The target is bacterial cyclic pyranopterin monophosphate synthase.

Target sequence: MVDVGDKPPTKRVALAMGRIELPPEVLRDVLAGRIPKGDVLAVAQVAGIMGAKLTPQLVPLCHPLPGLEGVDIRLEAGEGEIIVYAEVRCTGKTGVEMEAMTACAAALLAVYDMCKSRAPGAAIREIVLLAKEGGKSGRWTRNRG

Starting minibinder sequence: MKKPPYSYRLKYDFGATVEDIENDDGFEVEYEVSEDYEDKEDVVPTEESIELIKELLKKVLEV

Predicted starting complex, target first:
């Protein structure tokens, strides 16, 4: 029967963003590498990569990830927050928006875990898709006006 | 809206092997700190940060 298996693979990209609020003093310690469990940002970035890879195990109806090619995790730090951007690329028959969003989620959970003794009140505030590209639907971008 | 004072980026190639990671291939680390950031010389990533990333990326390859 017809399913996604009959579609030709295409290049697909998705960009997601997530945000966690932290006390400013904890954020300063994160940036300086003074958090006892180690370098929070390094751990968070790799957790994001793992999240992208493990998405079908976490989101049971998501298609498995053949053709996952690369991921770009960027953490930005400012006043009272860390923002993660995750861009995921593949050649495949389905989009990678769930992989990008799961990468953000996993990265932010790692930030929380490593900071929780100092900041149990830290809060993940949003995880959103910003853009996706590829397949028949073309490009979609979030209007953030 | 404004550029953040600190940015830290890891790019990873899912095709990388353990040998690639051990030879500093298959991933790229970049960071930027604005000139106005008061503690700019005291921020991560450090050499220890890079070694931690490599250790953890090998765990990614295991799953």
């Amino acid at each position: 029967m017809v399913d996604v298996g009959d579609k030709p693979p295409t290049k697909r990209v998705a960009l997601a963003m997530g945000r966690i609020e932290l006390p400013p003093e904890v954020l300063r310690d994160v940036l300086a590498g003074r958090i006892p469990k180690g370098d929070v940002l390094a751990v968070a970035q790799v957790a994001g990569i793992m999240g992208a890879k493990l998405t079908p195990q976490l989101v049971p109806l998501c298609h498995p990830l053949p053709g996952l090619e690369g991921v770009d995790i960027r953490l930005e730090a400012g006043e009272g927050e860390i923002i993660v951007y995750a861009e995921v690329r593949c050649t495949g028959k389905t989009g990678v928006e769930m992989e990008a969003m799961t990468a953000c989620a996993a990265a932010l959970l790692a930030v929380y875990d490593m900071c929780k003794s100092r900041a149990p009140g830290a809060a993940i505030r949003e995880i959103v898709l910003l853009a996706k590209e590829g397949g028949k639907s073309g490009r979609w971008t979030r209007n953030r006006g | 809206m404004k550029k953040p004072p600190y940015s830290y980026r890891l790019k990873y190639d899912f095709g990388a092997t353990v040998e690639d990671i051990e030879n500093d291939d298959g991933f790229e680390v970049e960071y930027e700190v604005s000139e106005d950031y008061e503690d700019k010389e005291d921020v991560v990533p450090t050499e220890e940060s890079i070694e931690l990333i490599k250790e953890l990326l090998k765990k990614v390859l295991e799953v």

All structures and outcomes here are computed predictions, not measurements.

The variant L52->K + L57->V underperforms the starting design in silico. Both replacements lie in the binder's second helix. L52 only grazes the target, and lysine finds no lasting partner there. L57 rests against target V46, which the shorter valine hardly reaches, so looser packing may explain the loss. The starting sequence remains the working design, on which variants are built until one outperforms it.

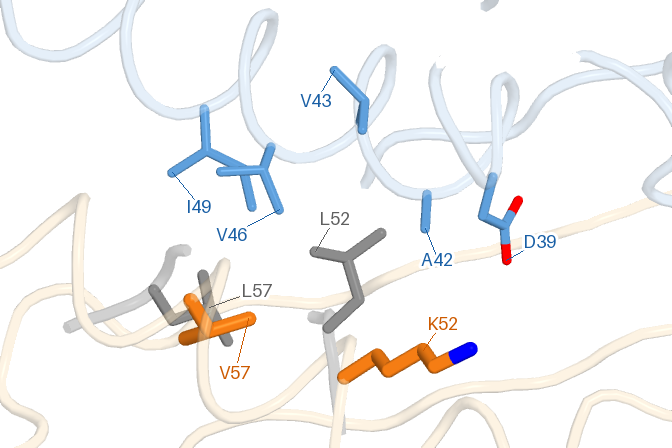
L52->K + L57->V near target D39, A42, V43 and V46, with old side chains gray, new ones orange and target residues blue. In every panel, a dashed line is a polar contact in that particular model; some don't hold up in repeat predictions, and the text doesn't count them.

With L10->H + G15->H + V43->I + L52->Y, the modelled interface deteriorates sharply. In the working design, L10 on the binder's first strand lies against target Q45 and I49, and binder loop residue V43 meets target L31. Binder G15 and L52 make only glancing contact. The variant cannot be placed reliably on the target, so its contacts offer no explanation.

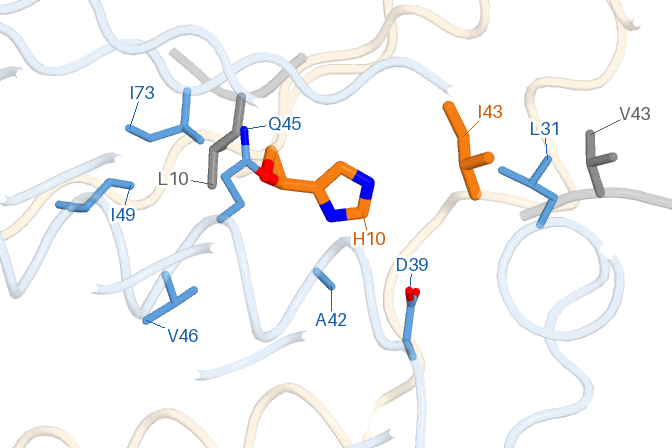
L10->H + V43->I, with target L31, Q45, I49 and I73.

Y8->I + L52->I leaves predicted binding about the same and is not kept. At strand position 8, isoleucine preserves the contact with target L41 and the backbone pairing with L75. It gives up a backbone hydrogen bond with target Q45 but gains packing against Q45 and L75, perhaps an even trade. Binder position 52 stays peripheral.

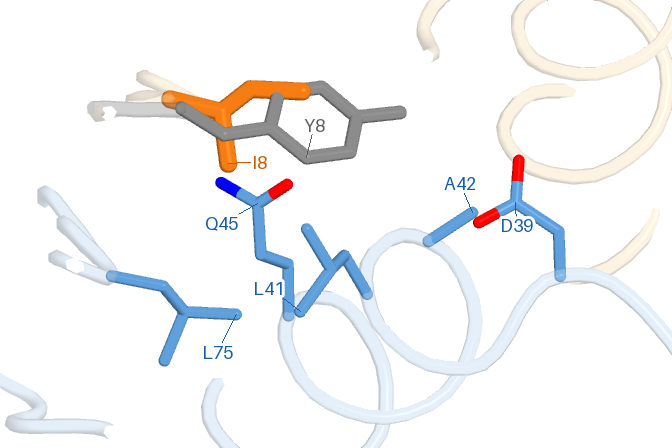
Y8->I beside target L41, Q45 and L75.

Y6->F + Y12->D + D13->E + V44->T gives a much poorer predicted binder. The strand keeps its backbone pairing, but F6 no longer packs against target A77, nor D12 against target V71. Binder T44 loses both the backbone hydrogen bond to target L31 and the packing on L31 and D39. These losses appear to outweigh a new salt bridge from binder E13 to target R89.

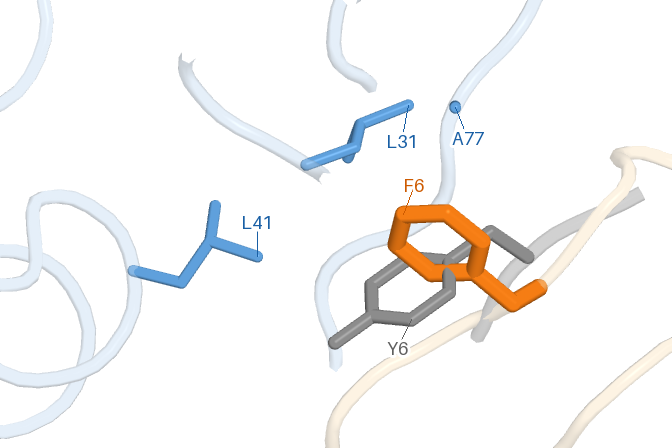
Y6->F among target L31, L41 and A77.

Y8->Q + D25->E outperforms the working design in silico and takes its place. Glutamine lacks the tyrosine's contact with target L41, but keeps the backbone hydrogen bonds and adds a side-chain hydrogen bond and packing with target Q45. Two amides pair well because each can donate and accept. Binder loop position 25 has no stable contact before or after, making Q8 the likelier, though unproven, source of the gain.

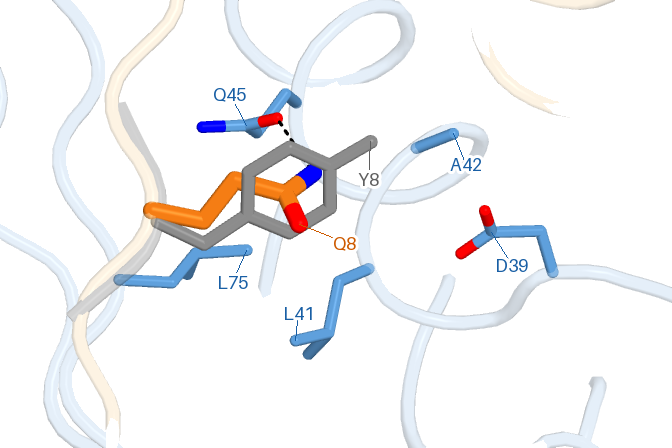
Y8->Q beside target L41, Q45 and L75.

The modelled interface deteriorates with L10->M + L56->M + L57->I + L61->V. The flexible methionines reach further, M10 to target V46 and M56 to target A42, and V61 gains a backbone hydrogen bond with target K53. However, binder I57 withdraws from target V46, and binder F14 and V60 both lose target I49. The added contacts seem not to compensate for the disturbed hydrophobic packing.

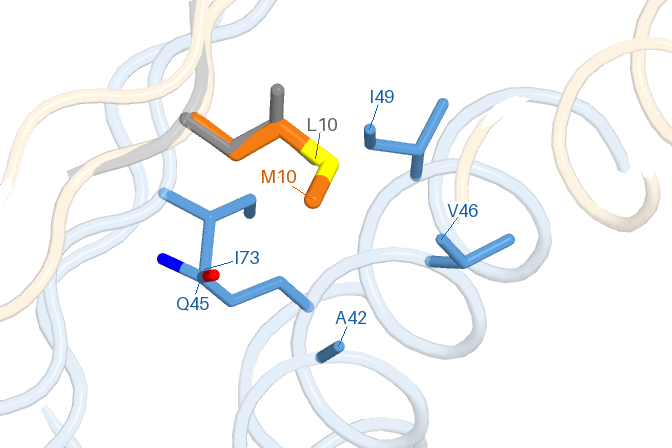
L10->M with target Q45, V46, I49 and I73.

P4->L + L10->V + F14->Q + K59->W underperforms by a wide margin in silico. The ring of F14, in the loop after the binder's first strand, sits among target I49, K53 and L68 through V71; glutamine retains only L68 and E69. Binder V10 and V60 also lose target I49, and binder Q8 loses its side-chain hydrogen bond. Uncovering I49 plausibly costs more than binder L4 gains by spreading across the target's G78 region.

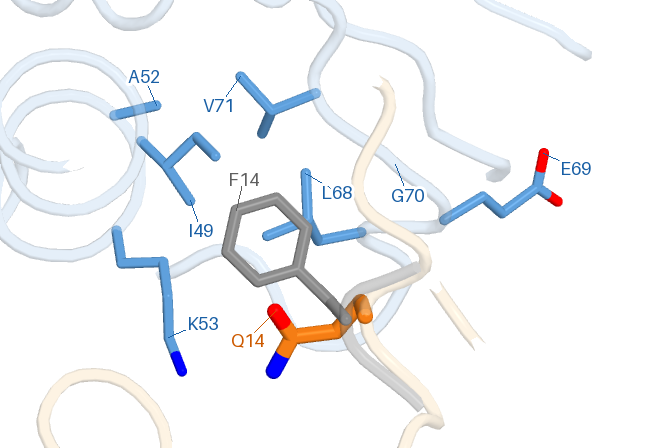
F14->Q with target I49, K53, L68, E69 and V71.

Predicted binding is essentially unchanged by K2->S + S49->T, so the working design stands. Threonine, like serine, offers a hydroxyl from the binder's second helix and maintains the hydrogen bond to target D39. Neither residue at binder position 2 settles on the target here.

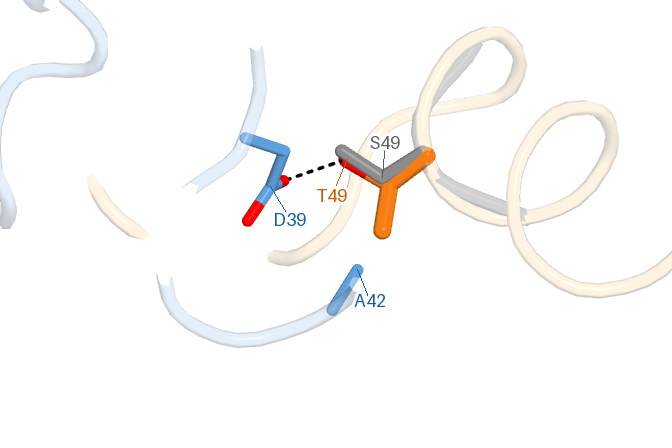
S49->T next to target D39 and A42.

L10->F + D42->N is a far poorer predicted binder. F10 touches the same target residues as leucine, and loop position 42 remains marginal. Nearby, though, binder R9 loses its packing on target R74, and binder F14 loses target K53. The bulkier ring may shift its neighbors even while preserving its own contacts.

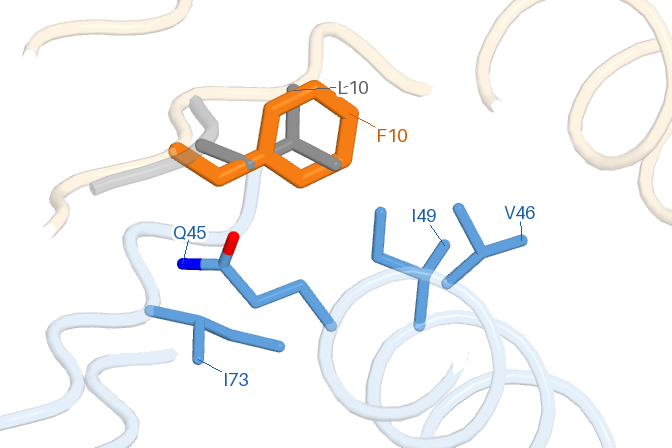
L10->F against target Q45, V46, I49 and I73.

Under Q8->L + L57->F, the modelled interface deteriorates markedly. Leucine restores contact with target L41 but cannot form the side-chain hydrogen bond to Q45. Binder F57 extends to target I49, while binder V60 loses that residue and F14 loses target K53. The missing amide, crowding by the ring, or both could be responsible.

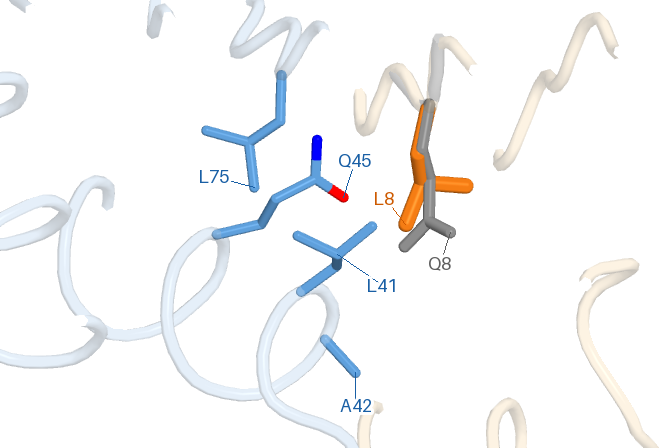
Q8->L beside target L41, Q45 and L75.

S7->N + L10->F + K11->H + L61->Y strongly underperforms in silico. On the strand, position 7 switches from target E76 to R74, and H11 adds a hydrogen bond to target D72. Helix position 61 still only brushes the target. Binder R9 and V60 lose packing on target D72 and M50, respectively. As in the earlier F10 variant, binder F14 separates from target K53, again suggesting too much bulk at position 10.

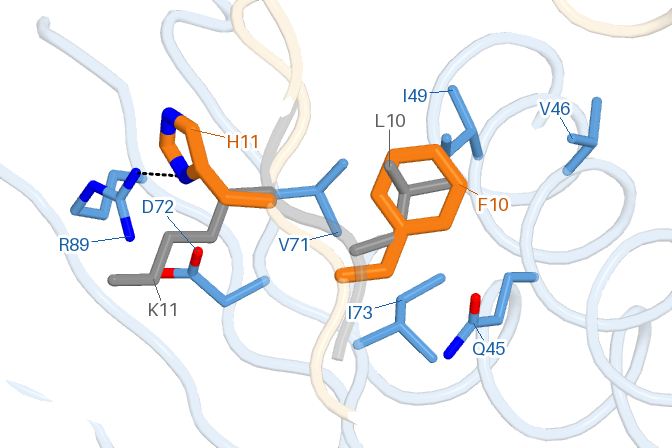
L10->F + K11->H with target Q45, I49, D72 and I73.

A much poorer predicted binder results from S7->F + L10->I + F14->L + V63->A. Binder F7 adds target R74, and I10 keeps leucine's partners. But L14 misses target I49, K53 and G70, and the small terminal A63 misses target L54. Hydrophobicity alone may be insufficient at position 14, where the broad ring spans more of the target.

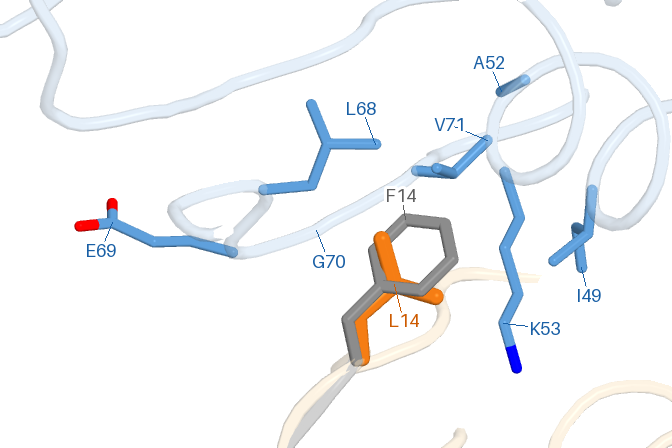
F14->L with target I49, K53, L68 and V71.

S49->H + I53->D underperforms in silico. Histidine touches target D39 without the hydrogen bond that serine made. One helical turn along, aspartate largely gives up isoleucine's contact with target A42, and binder L57 and V63 lose target V46 and M50, respectively. A charge is probably ill suited to this nonpolar face of the helix.

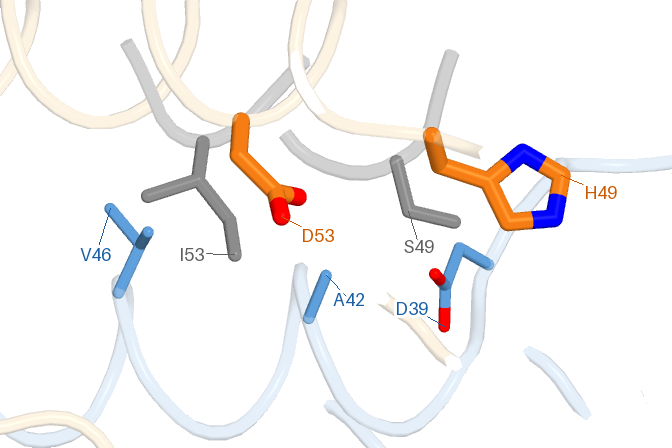
S49->H + I53->D facing target D39, A42 and V46.

With K2->S + P4->V + P5->Y + Q8->N, the modelled interface improves, and all four replacements enter the working design. Binder S2 now hydrogen bonds to target E81, which it did not do alongside S49->T, and V4 maintains contact with target E76. Y5, which has the backbone NH that proline lacks, pairs with the backbone of target A77 and lies against G78 and E79. The shorter amide of N8 preserves the hydrogen bonds to target Q45. Extended strand pairing is a plausible reason for the gain, although no replacement is isolated.

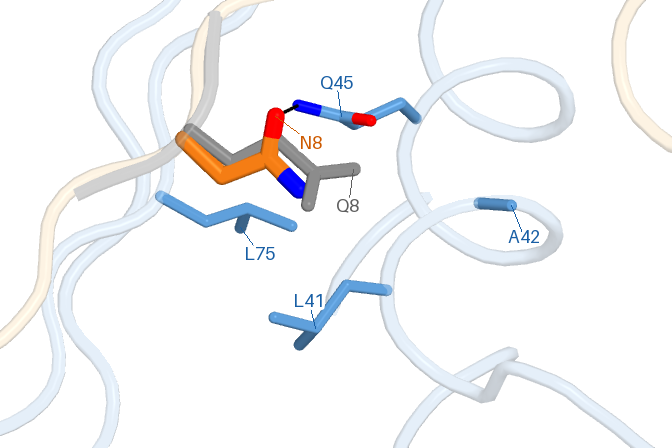
Q8->N beside target L41, Q45 and L75.

K3->S + L56->K makes a far poorer predicted binder than the new working design. Binder position 3 skims target A77 through E79 with either side chain. L56 covers target V43 and V46, whereas lysine retains only V46. Placing a charge against this nonpolar patch is the likelier cause, though the small change in contacts hardly explains so large a drop.

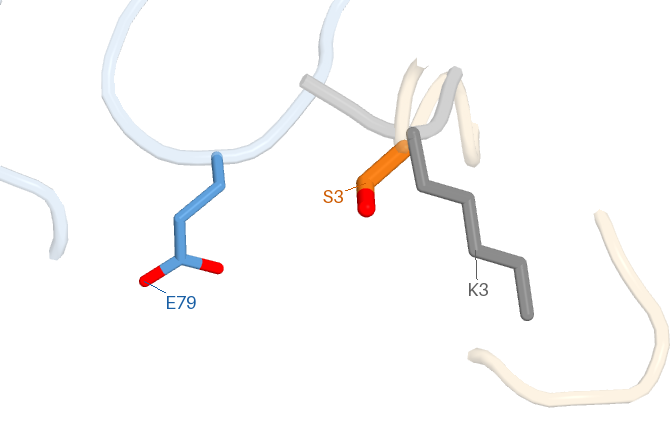
K3->S near target E79.

The modelled interface deteriorates severely with Y6->D + F14->L. Aspartate surrenders the tyrosine's packing against target L31, L41 and A77, along with the backbone pairing to A77. Binder L14 keeps target K53 this time, but loses I49 and V71. Both replacements remove an aromatic ring from a hydrophobic site, and either could account for much of the decline.

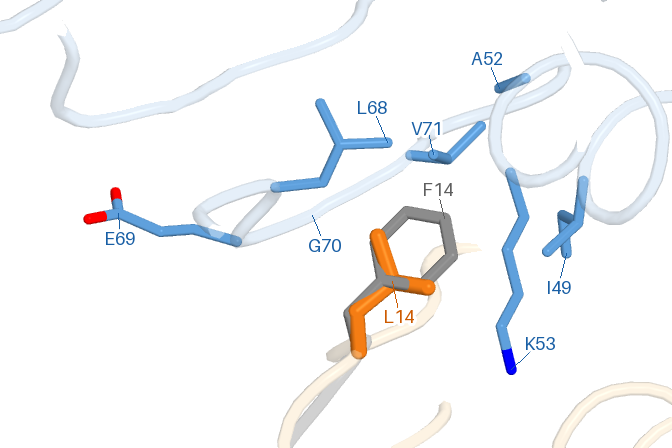
F14->L among target I49, K53, L68, G70 and V71.

L57->Y + V60->I underperforms heavily in silico. Local contacts survive: Y57 still meets target V46, and I60 adds V46 to its target partners I49 and M50. Further away, binder V44 trades packing on target L31 and D39 for A32, and binder S49 loses its packing on target D39. The larger side chains may push the helix out of position.

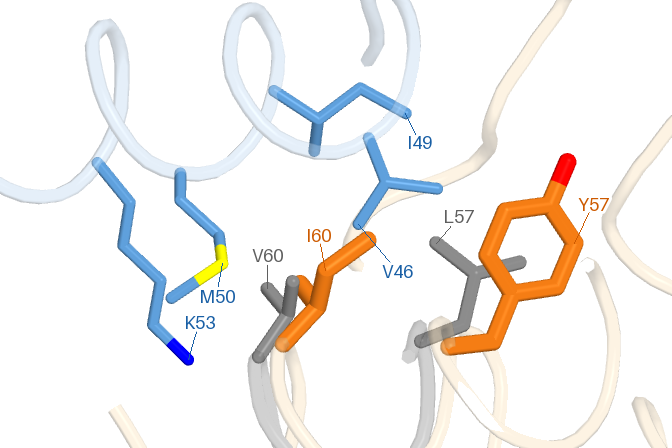
L57->Y + V60->I facing target V46, I49, M50 and K53.

S2->Y + D42->R + S49->G + L52->M is a much poorer predicted binder, with no dependable placement on the target. It removes the serines that hydrogen bond to target E81 and D39, and glycine may also loosen the helix. Binder D42 and L52 had only slight contact. Without a reliable structure, the cause remains uncertain.

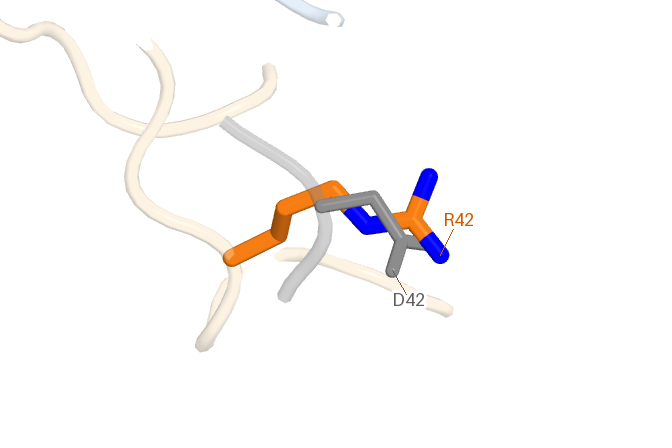
D42->R, with the variant laid onto the working design's pose and no target residue close enough to draw.

Y5->Q + F14->R greatly underperforms in silico. Both positions keep their backbone hydrogen bonds, but Q5 loses the packing against target G78 and E79, and R14 retains only target L68 and E69. Binder Y12 also stops packing against target V71. Backbone pairing apparently cannot make up for the lost aromatic contacts.

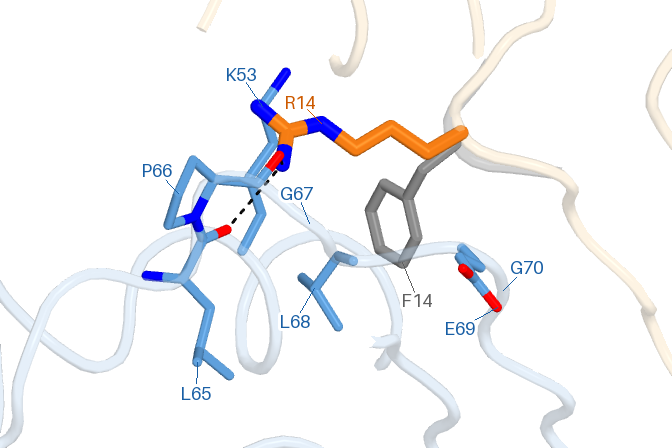
F14->R with target K53, L68, E69 and G70.

The best design overall carries K2->S + P4->V + P5->Y + Y8->N + D25->E. It is a far better predicted binder than the start, and its interface is modelled with confidence.

Final sequence: MSKVYYSNRLKYDFGATVEDIENDEGFEVEYEVSEDYEDKEDVVPTEESIELIKELLKKVLEV

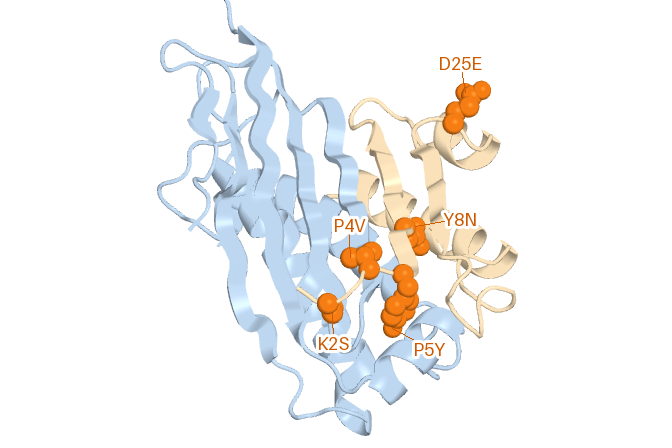
The final complex, with the target pale blue, the binder pale orange and side chains that differ from the start as orange spheres.

The predictions favor a binder whose strand and adjoining loop pair with the target backbone from E69 to A77. Along this stretch they favor a residue such as tyrosine in place of proline at binder position 5, and an amide at 8 to hydrogen bond with target Q45. Leucine at 10 and aromatic rings at 12 and 14 cover target I49, while tyrosine at 6 covers target L31 and L41. Binder R9 supplies a salt bridge to target D72.

On the binder's helix, the predictions favor moderately sized nonpolar side chains, I53, L56, L57, V60 and V63, against the target helix from A42 to L54. At the edges, small hydroxyl residues at binder positions 2 and 49 hydrogen bond to target E81 and D39, and binder V44 holds target L31.

The changes to avoid are charges at binder positions 6, 12, 14, 53 and 56, loss of the ring at 14, and either bulkier or beta-branched substitutes for leucine at 10 and 57. Because every variant combines replacements, these preferences are inferences, best supported where a pattern recurs, as at positions 10, 14 and 57.